Target, a PAAR domain-containing protein from *Massilia glaciei* (possibly one domain of it): MFEEETRRFLAESEAASAYRPVKKLHAAVTIGSRTRRGGEVVTASTGIEVLVGERRLRVACVGDLVRYPDGSESTITTGAGVAVCYRGRPIAVVGSDLANGDVITESLQASYQITRHGSEPVIAGVL
Starting binder, a nanobody: DVQLQASGGGSVQAGGSLRLSCVASQNLNSSVVRGWYRQVPGSQRERVALIRKLILDYAGSVEGRFTISRDNAKNSIYLQMNNLKPEDSAVYYCRAYFNGDYWGQGTQVTVSS

Here is the predicted structure of the unmutated complex.
Amino acid sequence: MFEEETRRFLAESEAASAYRPVKKLHAAVTIGSRTRRGGEVVTASTGIEVLVGERRLRVACVGDLVRYPDGSESTITTGAGVAVCYRGRPIAVVGSDLANGDVITESLQASYQITRHGSEPVIAGVL
Amino acid sequence: DVQLQASGGGSVQAGGSLRLSCVASQNLNSSVVRGWYRQVPGSQRERVALIRKLILDYAGSVEGRFTISRDNAKNSIYLQMNNLKPEDSAVYYCRAYFNGDYWGQGTQVTVSS
Repeated sequence: MFEEETRRFLAESEAASAYRPVKKLHAAVTIGSRTRRGGEVVTASTGIEVLVGERRLRVACVGDLVRYPDGSESTITTGAGVAVCYRGRPIAVVGSDLANGDVITESLQASYQITRHGSEPVIAGVL
Repeated sequence: DVQLQASGGGSVQAGGSLRLSCVASQNLNSSVVRGWYRQVPGSQRERVALIRKLILDYAGSVEGRFTISRDNAKNSIYLQMNNLKPEDSAVYYCRAYFNGDYWGQGTQVTVSS
């Protein structure tokens, strides 16, 4: 549907600001974001960027890679679920799980936040 | 009611650059979704780039080559198009979406190989 990207922007804004009390915010994860076990997000397979000062930080999604200082890698396995997807892959958020059992703990940006609303249990991976 | 005026199209060799501009007839809040679409005859319009507040969204085919930006003082958005390819040839339309859906008239971009 050619309007999907616009609806994604509007749905996120409307849900967060107008409709329901926000109980938990999950920052969208960018390239460079850190994990609990000291990994770093090294790929970001979306066309979504967030401006932080003069930097443009690309948002990651499920399937993107995390690299560790020892050279090993893992993949992001959970994200925002049905709330926000890019080409069918959920956007990665703080709290996203990795295949090796690690978890993303930080993002380099705070402007793009994803809120849970309604009774949609498929967002379990964001918890 | 708002009018959008797109400009900056033209002809350029592959690998070249162009900058499109779109001025709004009134000040639009940065929370308004604005952006660029393009259309080749016989096809539907396709998203190129969107901007809202600090969030930018690019189609995969233009990622890394195109940059959308906004200048609130001039009521304008821009599309910087670098490393242009023949498949980027299209009519480019700017859009603003908030309480209604507003489109500019389009500006032709032609990239020759």

Residues are numbered sequentially along each chain as shown, not by an antibody scheme. The binding calls below, like the structures behind them, come from structure prediction and not from any measurement.

In the starting model, the nanobody's CDR2 lies along a target strand. Binder residues Leu54, Leu56 and Tyr58 make backbone-to-backbone hydrogen bonds with target Leu51, Glu49 and Gly47, and the backbone of Tyr58 also bonds to target Tyr86. Around this pairing, binder Val33, Leu50, Arg52, Ile55 and Asp57 pack on target Phe9, near the target's N-terminus. Salt bridges link binder Arg47 to target Glu5, Asp57 to Arg8, Glu63 to Arg58 and Arg95 to Glu3. Each variant below is compared with the parent, meaning the best design up to that point.

## L56F + A59L

Carrying L56F + A59L, the binder was predicted to bind worse than the parent, so the starting design stayed in place. Leu56 sits mid-CDR2, pairing with the backbone of target Glu49 and packing on Glu49 and Leu51. Ala59, at the end of the loop, made only marginal contact with target Tyr86. The variant's complex was not modelled confidently enough to read new contacts. Both mutations add bulk, which may fit poorly so close to the paired strand, but the two were not separated.

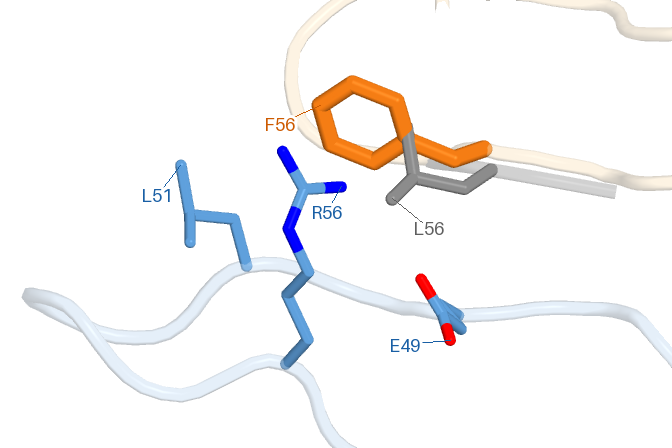
Close-up of L56F, with the old side chain in gray, the new one in orange and target residues Glu49, Leu51 and Arg56 in blue. Here and below, any dashes link polar atoms that lie close in one sampled model; only those that persist from model to model count as bonds in the text.

## L54Q + D57Y

The L54Q + D57Y variant was scored against the parent, and its predicted binding was judged better; it became the new parent. Gln54 kept everything Leu54 had: the backbone pairing with target Leu51 and the packing on Leu51 and Ser111. At position 57, the salt bridge to target Arg8 and the packing on Phe9 gave way to packing on Tyr86. Binder Val33, Arg47 and Arg52 also lost their packing on the N-terminal segment. An aromatic ring against Tyr86 may be worth more here than the lost charge pair, though the gain belongs to both mutations together.

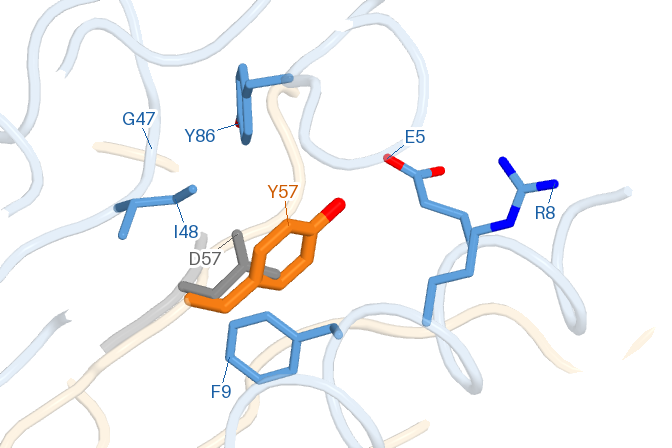
Close-up of D57Y, with target residues Glu5, Arg8, Phe9, Gly47, Ile48 and Tyr86.

## V33W + Y58W

V33W + Y58W was classed as strongly affinity-reducing in the prediction, and the parent was kept. Val33, in CDR1, had no steady target contact by this stage. Tyr58 was holding the end of the strand pairing through backbone hydrogen bonds to target Gly47 and Tyr86. No reliable interface could be read for the variant. Tryptophan is larger than either residue it replaced, so crowding is a plausible cause, at one position or both.

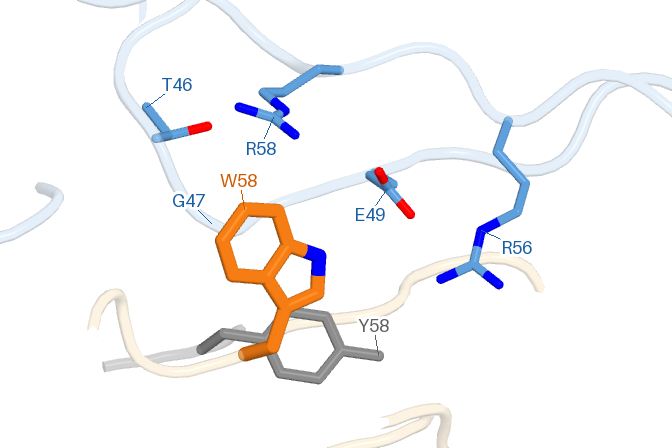
Close-up of Y58W, with target residues Thr46, Gly47, Glu49, Arg56 and Arg58.

## N29S + S30T + Q54E + Y57M

N29S + S30T + Q54E + Y57M was predicted to make binding weaker, and the parent carried on. The CDR1 residues 29 and 30 touched nothing steadily, before or after. Glu54 kept the backbone pairing with target Leu51 and the packing on it, but lost Ser111. Met57 left Tyr86 and packed instead on target Thr6, Phe9 and Ile48. Methionine therefore had more neighbors than tyrosine, yet the variant lost ground. Losing the aromatic ring at 57 may have contributed, but four mutations changed at once.

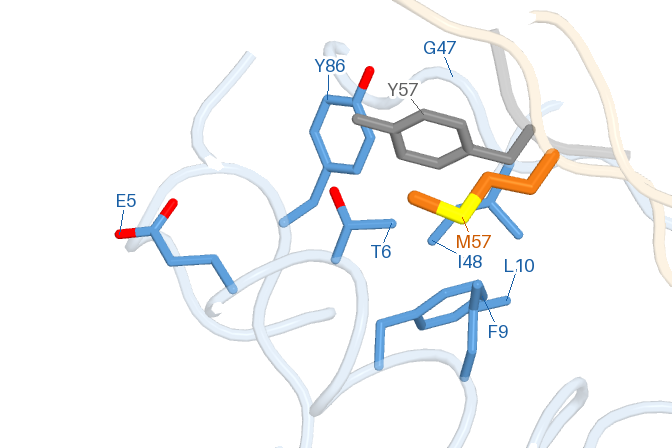
Close-up of Y57M, with target residues Glu5, Thr6, Phe9, Leu10, Gly47, Ile48 and Tyr86.

## L56I + Y58W

Under the L56I + Y58W variant, interaction with the target was predicted to be strongly disfavoured, and the parent was unchanged. Leu56 was pairing with target Glu49 and packing on Glu49 and Leu51; Tyr58 was bonded through its backbone to Gly47 and Tyr86. The variant gave no dependable contacts to compare. Leucine to isoleucine is a mild change between two aliphatic side chains, so the bulkier tryptophan is the likelier problem, though this variant alone cannot prove it.

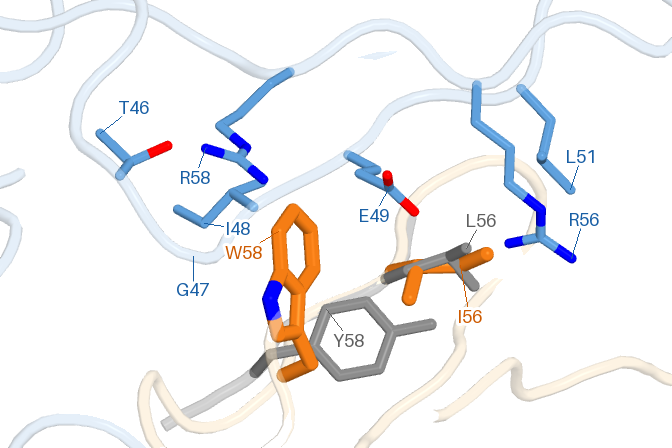
Close-up of L56I and Y58W, with target residues Thr46, Gly47, Ile48, Glu49, Leu51, Arg56 and Arg58.

## Q54H + Y57N

The Q54H + Y57N variant, set against the parent, underperformed it by a wide margin in the prediction and was dropped. Gln54 had been pairing with target Leu51 and packing on Leu51 and Ser111, while Tyr57 packed on Tyr86. The new complex was too uncertain for its contacts to be described. Asparagine is small and has no ring, so it probably could not replace tyrosine's packing. What histidine did at 54 remains unresolved.

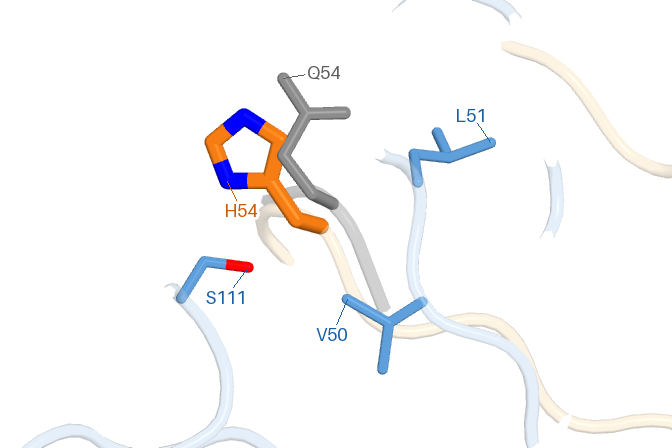
Close-up of Q54H, with target residues Val50, Leu51 and Ser111.

## K53G + Y97S

Carrying K53G + Y97S, the binder was predicted to bind better than the parent, and both mutations were carried forward. Lys53 is in CDR2 and Tyr97 in CDR3. Neither had a steady target contact in the parent, and neither Gly53 nor Ser97 gained one. In the starting model Tyr97 had packed on target Leu10, but that contact had already gone. The contacts do not explain this improvement.

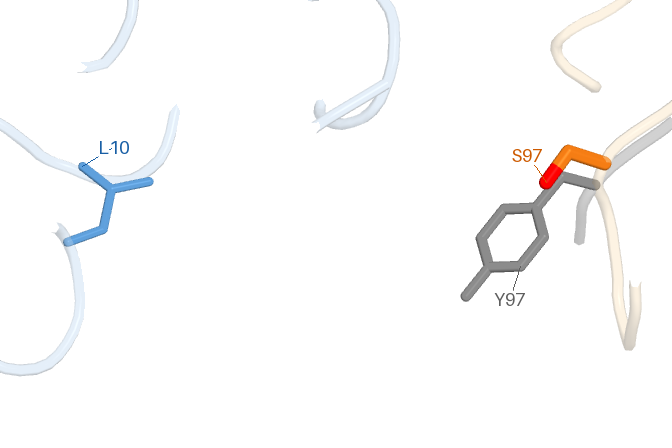
Close-up of Y97S, with target residue Leu10.

## I55A + Y58K

The I55A + Y58K variant was scored against the parent, and its predicted binding was judged far worse, so the parent stood. Ile55 had been packing on target Tyr112 and Ile123, and Tyr58 was making its backbone bonds to Gly47 and Tyr86. The prediction offered no trustworthy interface for the variant. Alanine offers much less hydrophobic surface than isoleucine, which may have weakened the packing, but the lysine at 58 could equally be to blame.

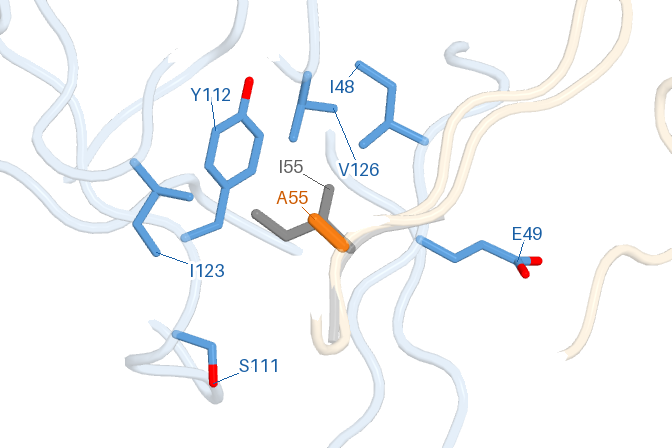
Close-up of I55A, the variant laid onto the earlier design's pose, with target residues Ile48, Glu49, Ser111, Tyr112, Ile123 and Val126.

## L50I + R52K + L56I + F98K

L50I + R52K + L56I + F98K was classed as affinity-enhancing in the prediction, and all four mutations entered the parent. Ile56 reproduced Leu56's contacts exactly, pairing with target Glu49 and packing on Glu49 and Leu51. Lys52 gave up Arg52's packing on Ile123 and Ala124, while positions 50 and 98 had no steady contact before or after. The gains appeared at unchanged residues: the Gln54 side chain bonded to the backbone of target Leu51, Glu63 packed on Gly47, and the backbone of Ile68 bonded to Arg56. Which mutation brought them about is unclear.

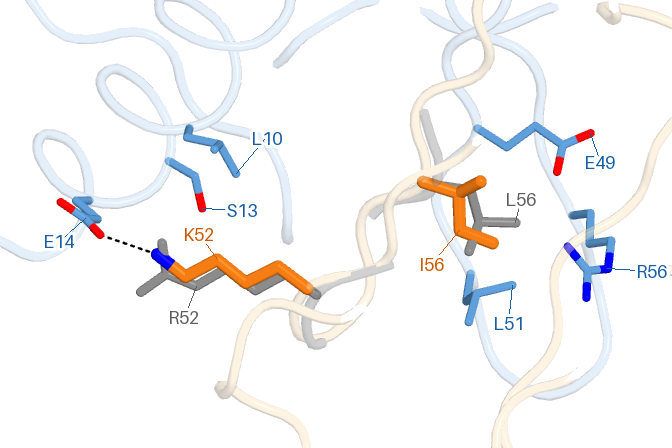
Close-up of R52K and L56I, the old binder laid onto the new pose, with target residues Leu10, Ser13, Glu14, Glu49, Leu51 and Arg56.

## I50L + K52R + I56L + Y57F

I50L + K52R + I56L + Y57F was predicted to make binding weaker, and the parent was retained. Three of these mutations restored starting residues. Leu50 packed on target Phe9, Arg52 bonded to the backbone of Ser13 and packed on Ser13 and Glu14, and Leu56 added Arg56 to its neighbors. Phe57 kept Ile48 and Tyr86 and gained Phe9. The only listed loss was Glu63's packing on Gly47. The variant gained contacts and still ranked lower, so the contact list does not account for the result.

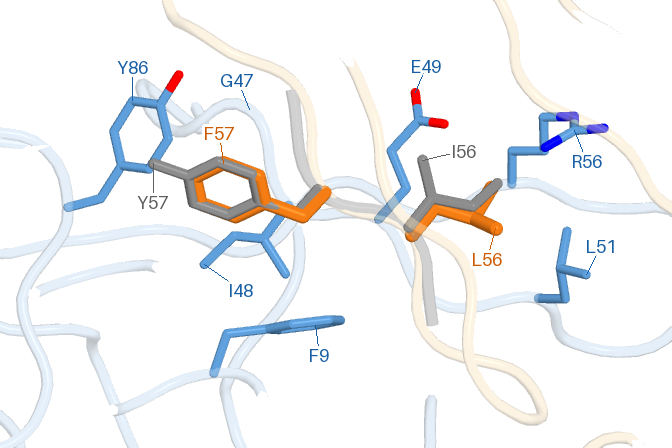
Close-up of I56L and Y57F, with target residues Phe9, Gly47, Ile48, Glu49, Leu51, Arg56 and Tyr86.

## I50P + G53Y + I56R

Under the I50P + G53Y + I56R variant, interaction with the target was predicted to be strongly disfavoured, and the parent held. Ile50 had no steady contact and Gly53 only grazed target Leu51, but Ile56 was pairing with Glu49 and packing on Glu49 and Leu51. The altered interface could not be modelled with confidence. Arginine puts a long, charged side chain where an aliphatic one had packed on Leu51, a likely source of trouble, though proline and tyrosine may have added to it.

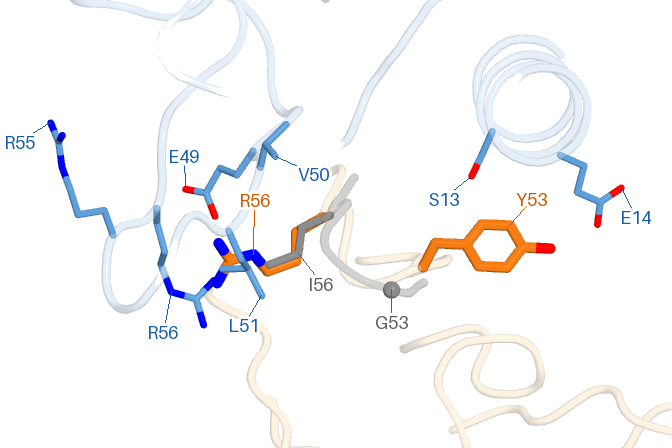
Close-up of G53Y and I56R, the variant laid onto the earlier design's pose, with target residues Ser13, Glu14, Glu49, Val50, Leu51, Arg55 and Arg56.

## I55W + Y57K

The I55W + Y57K variant, set against the parent, fell far below it in predicted binding and was not kept. Ile55 had been packing on target Tyr112, and Tyr57 on Ile48 and Tyr86. No firm contacts emerged for either replacement. Lysine has no aromatic ring to set against Tyr86, which may explain part of the loss; the larger tryptophan at 55 may explain the rest.

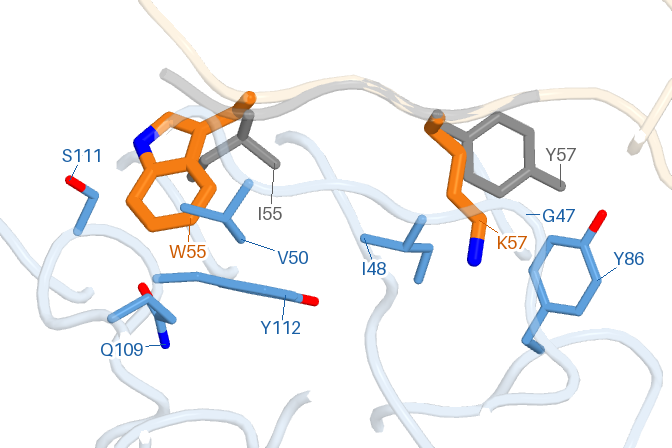
Close-up of I55W and Y57K, the variant laid onto the earlier design's pose, with target residues Gly47, Ile48, Val50, Tyr86, Gln109, Ser111 and Tyr112.

## I55S + Y57F

Carrying I55S + Y57F, the binder was predicted to bind far worse than the parent, which remained in place. The same two parent side chains were involved: Ile55 against target Tyr112, and Tyr57 against Ile48 and Tyr86. Again the contacts could not be resolved. Serine is small and polar, so it probably cannot supply isoleucine's hydrophobic packing. Phe57 keeps the ring, but its share of the loss is unknown.

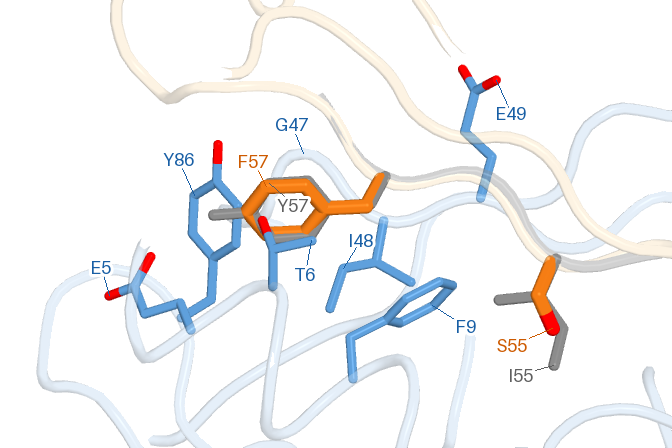
Close-up of I55S and Y57F, the variant laid onto the earlier design's pose, with target residues Glu5, Thr6, Phe9, Gly47, Ile48, Glu49 and Tyr86.

## V33E + Q54I + Y58D

The V33E + Q54I + Y58D variant was scored against the parent, and its predicted binding was judged far worse; the parent was kept. Val33 had no steady contact. Gln54 was bonded to target Leu51 through both its backbone and its side chain, and Tyr58 packed on Gly47 and Glu49 beside its backbone bonds. The variant yielded no interpretable interface. Isoleucine cannot make the side-chain hydrogen bond that glutamine made, a probable cost, but all three mutations are confounded.

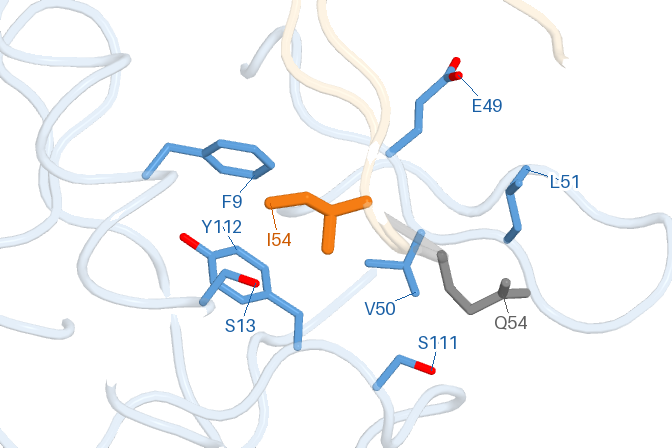
Close-up of Q54I, the variant laid onto the earlier design's pose, with target residues Phe9, Ser13, Glu49, Val50, Leu51, Ser111 and Tyr112.

## G53R + I56K + Y58D + R95Y

G53R + I56K + Y58D + R95Y was classed as strongly affinity-reducing in the prediction, leaving the parent as it was. Ile56 and Tyr58 were both part of the strand pairing, on target Glu49 and Gly47. Gly53 barely met Leu51, and Arg95, in CDR3, had no steady contact. The model of the variant was too unsure to show what replaced them. Charged side chains at 56 and 58 probably suit this packed strand edge poorly, though no single mutation can be blamed.

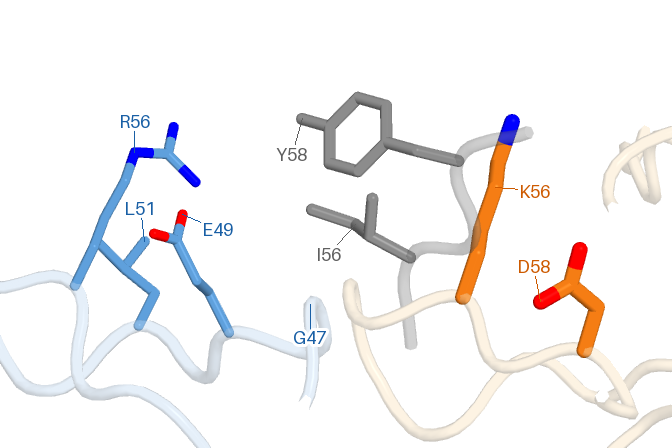
Close-up of I56K and Y58D, with target residues Gly47, Glu49, Leu51 and Arg56.

## I50L + Y57W + R95K

I50L + Y57W + R95K was predicted to make binding stronger, and it became the new parent. Leu50 packed on target Ile123 and Val126, where Ile50 had touched nothing steadily. Trp57 gave up Ile48 but kept Tyr86 and added Val126 and Leu127. Lys52, unchanged, now packed on Val122, while position 95 stayed out of contact. Tryptophan's larger aromatic surface probably helped it cover this hydrophobic patch, with Leu50 alongside, but the three mutations were not tested apart.

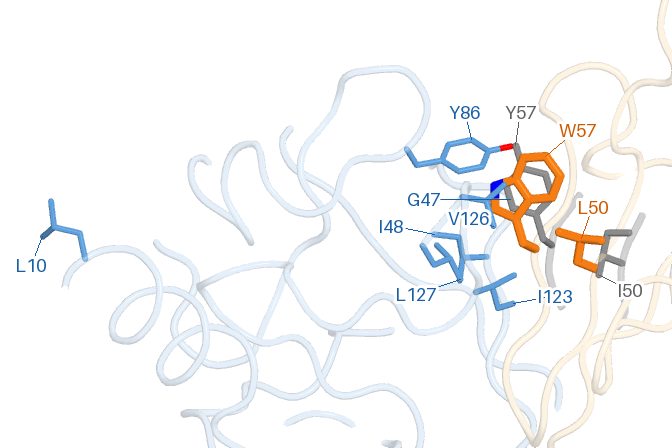
Close-up of I50L and Y57W, with target residues Leu10, Gly47, Ile48, Tyr86, Ile123, Val126 and Leu127.

## The final design

That last variant was the best of the run, and it was predicted to bind far better than the starting nanobody.

Final binder: DVQLQASGGGSVQAGGSLRLSCVASQNLNSSVVRGWYRQVPGSQRERVALIKGQIIWYAGSVEGRFTISRDNAKNSIYLQMNNLKPEDSAVYYCKASKNGDYWGQGTQVTVSS

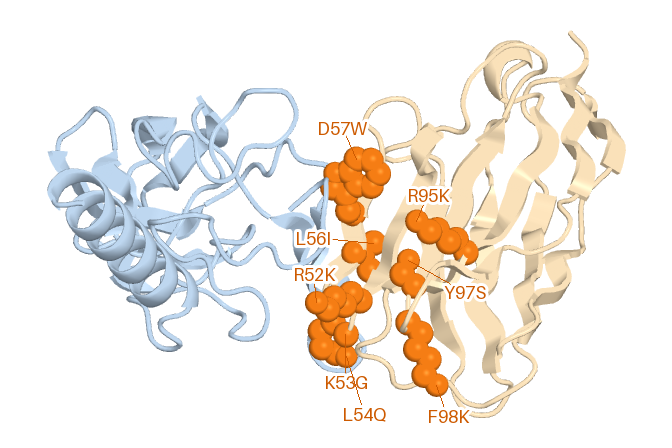
The whole final complex, with the target in pale blue, the binder in pale orange, and side chains that differ from the start shown as orange spheres.

## What this target wants from a binder

The predictions favor a CDR2 that pairs with the target strand at Gly47, Glu49 and Leu51 while its side chains reach the hydrophobic stretch from Val122 to Leu127.

Position 56 wants an aliphatic side chain: leucine and isoleucine both kept the pairing, while variants with phenylalanine, arginine or lysine all lost ground. Position 58 is best left as tyrosine, since every variant with tryptophan, lysine or aspartate there fell far behind, though never as a lone mutation. Position 55 favors isoleucine, against Tyr112 and Val122; alanine, serine and tryptophan all appeared in much weaker variants.

Position 57 favors a large aromatic side chain. Tyrosine and then tryptophan came in with improvements, whereas methionine, asparagine and lysine did not. Phenylalanine appeared only in losing combinations, so a ring alone may not be enough. At 54, glutamine is the best supported choice, bonding to Leu51 through backbone and side chain; glutamate, histidine and isoleucine came with losses. Leucine at 50 and lysine at 52 suit the final pose, but their separate worth is untested.

In the framework, Glu63 keeps its salt bridge to Arg58, and Arg47 packs on Gly125 and Val126; neither was ever varied. Things to avoid are charge at 56 or 58, loss of the hydrophobic side chain at 55, and a small or charged residue at 57. Contact number is a poor guide by itself: some variants gained neighbors and ranked lower, and one improved with no contact change at its mutated positions.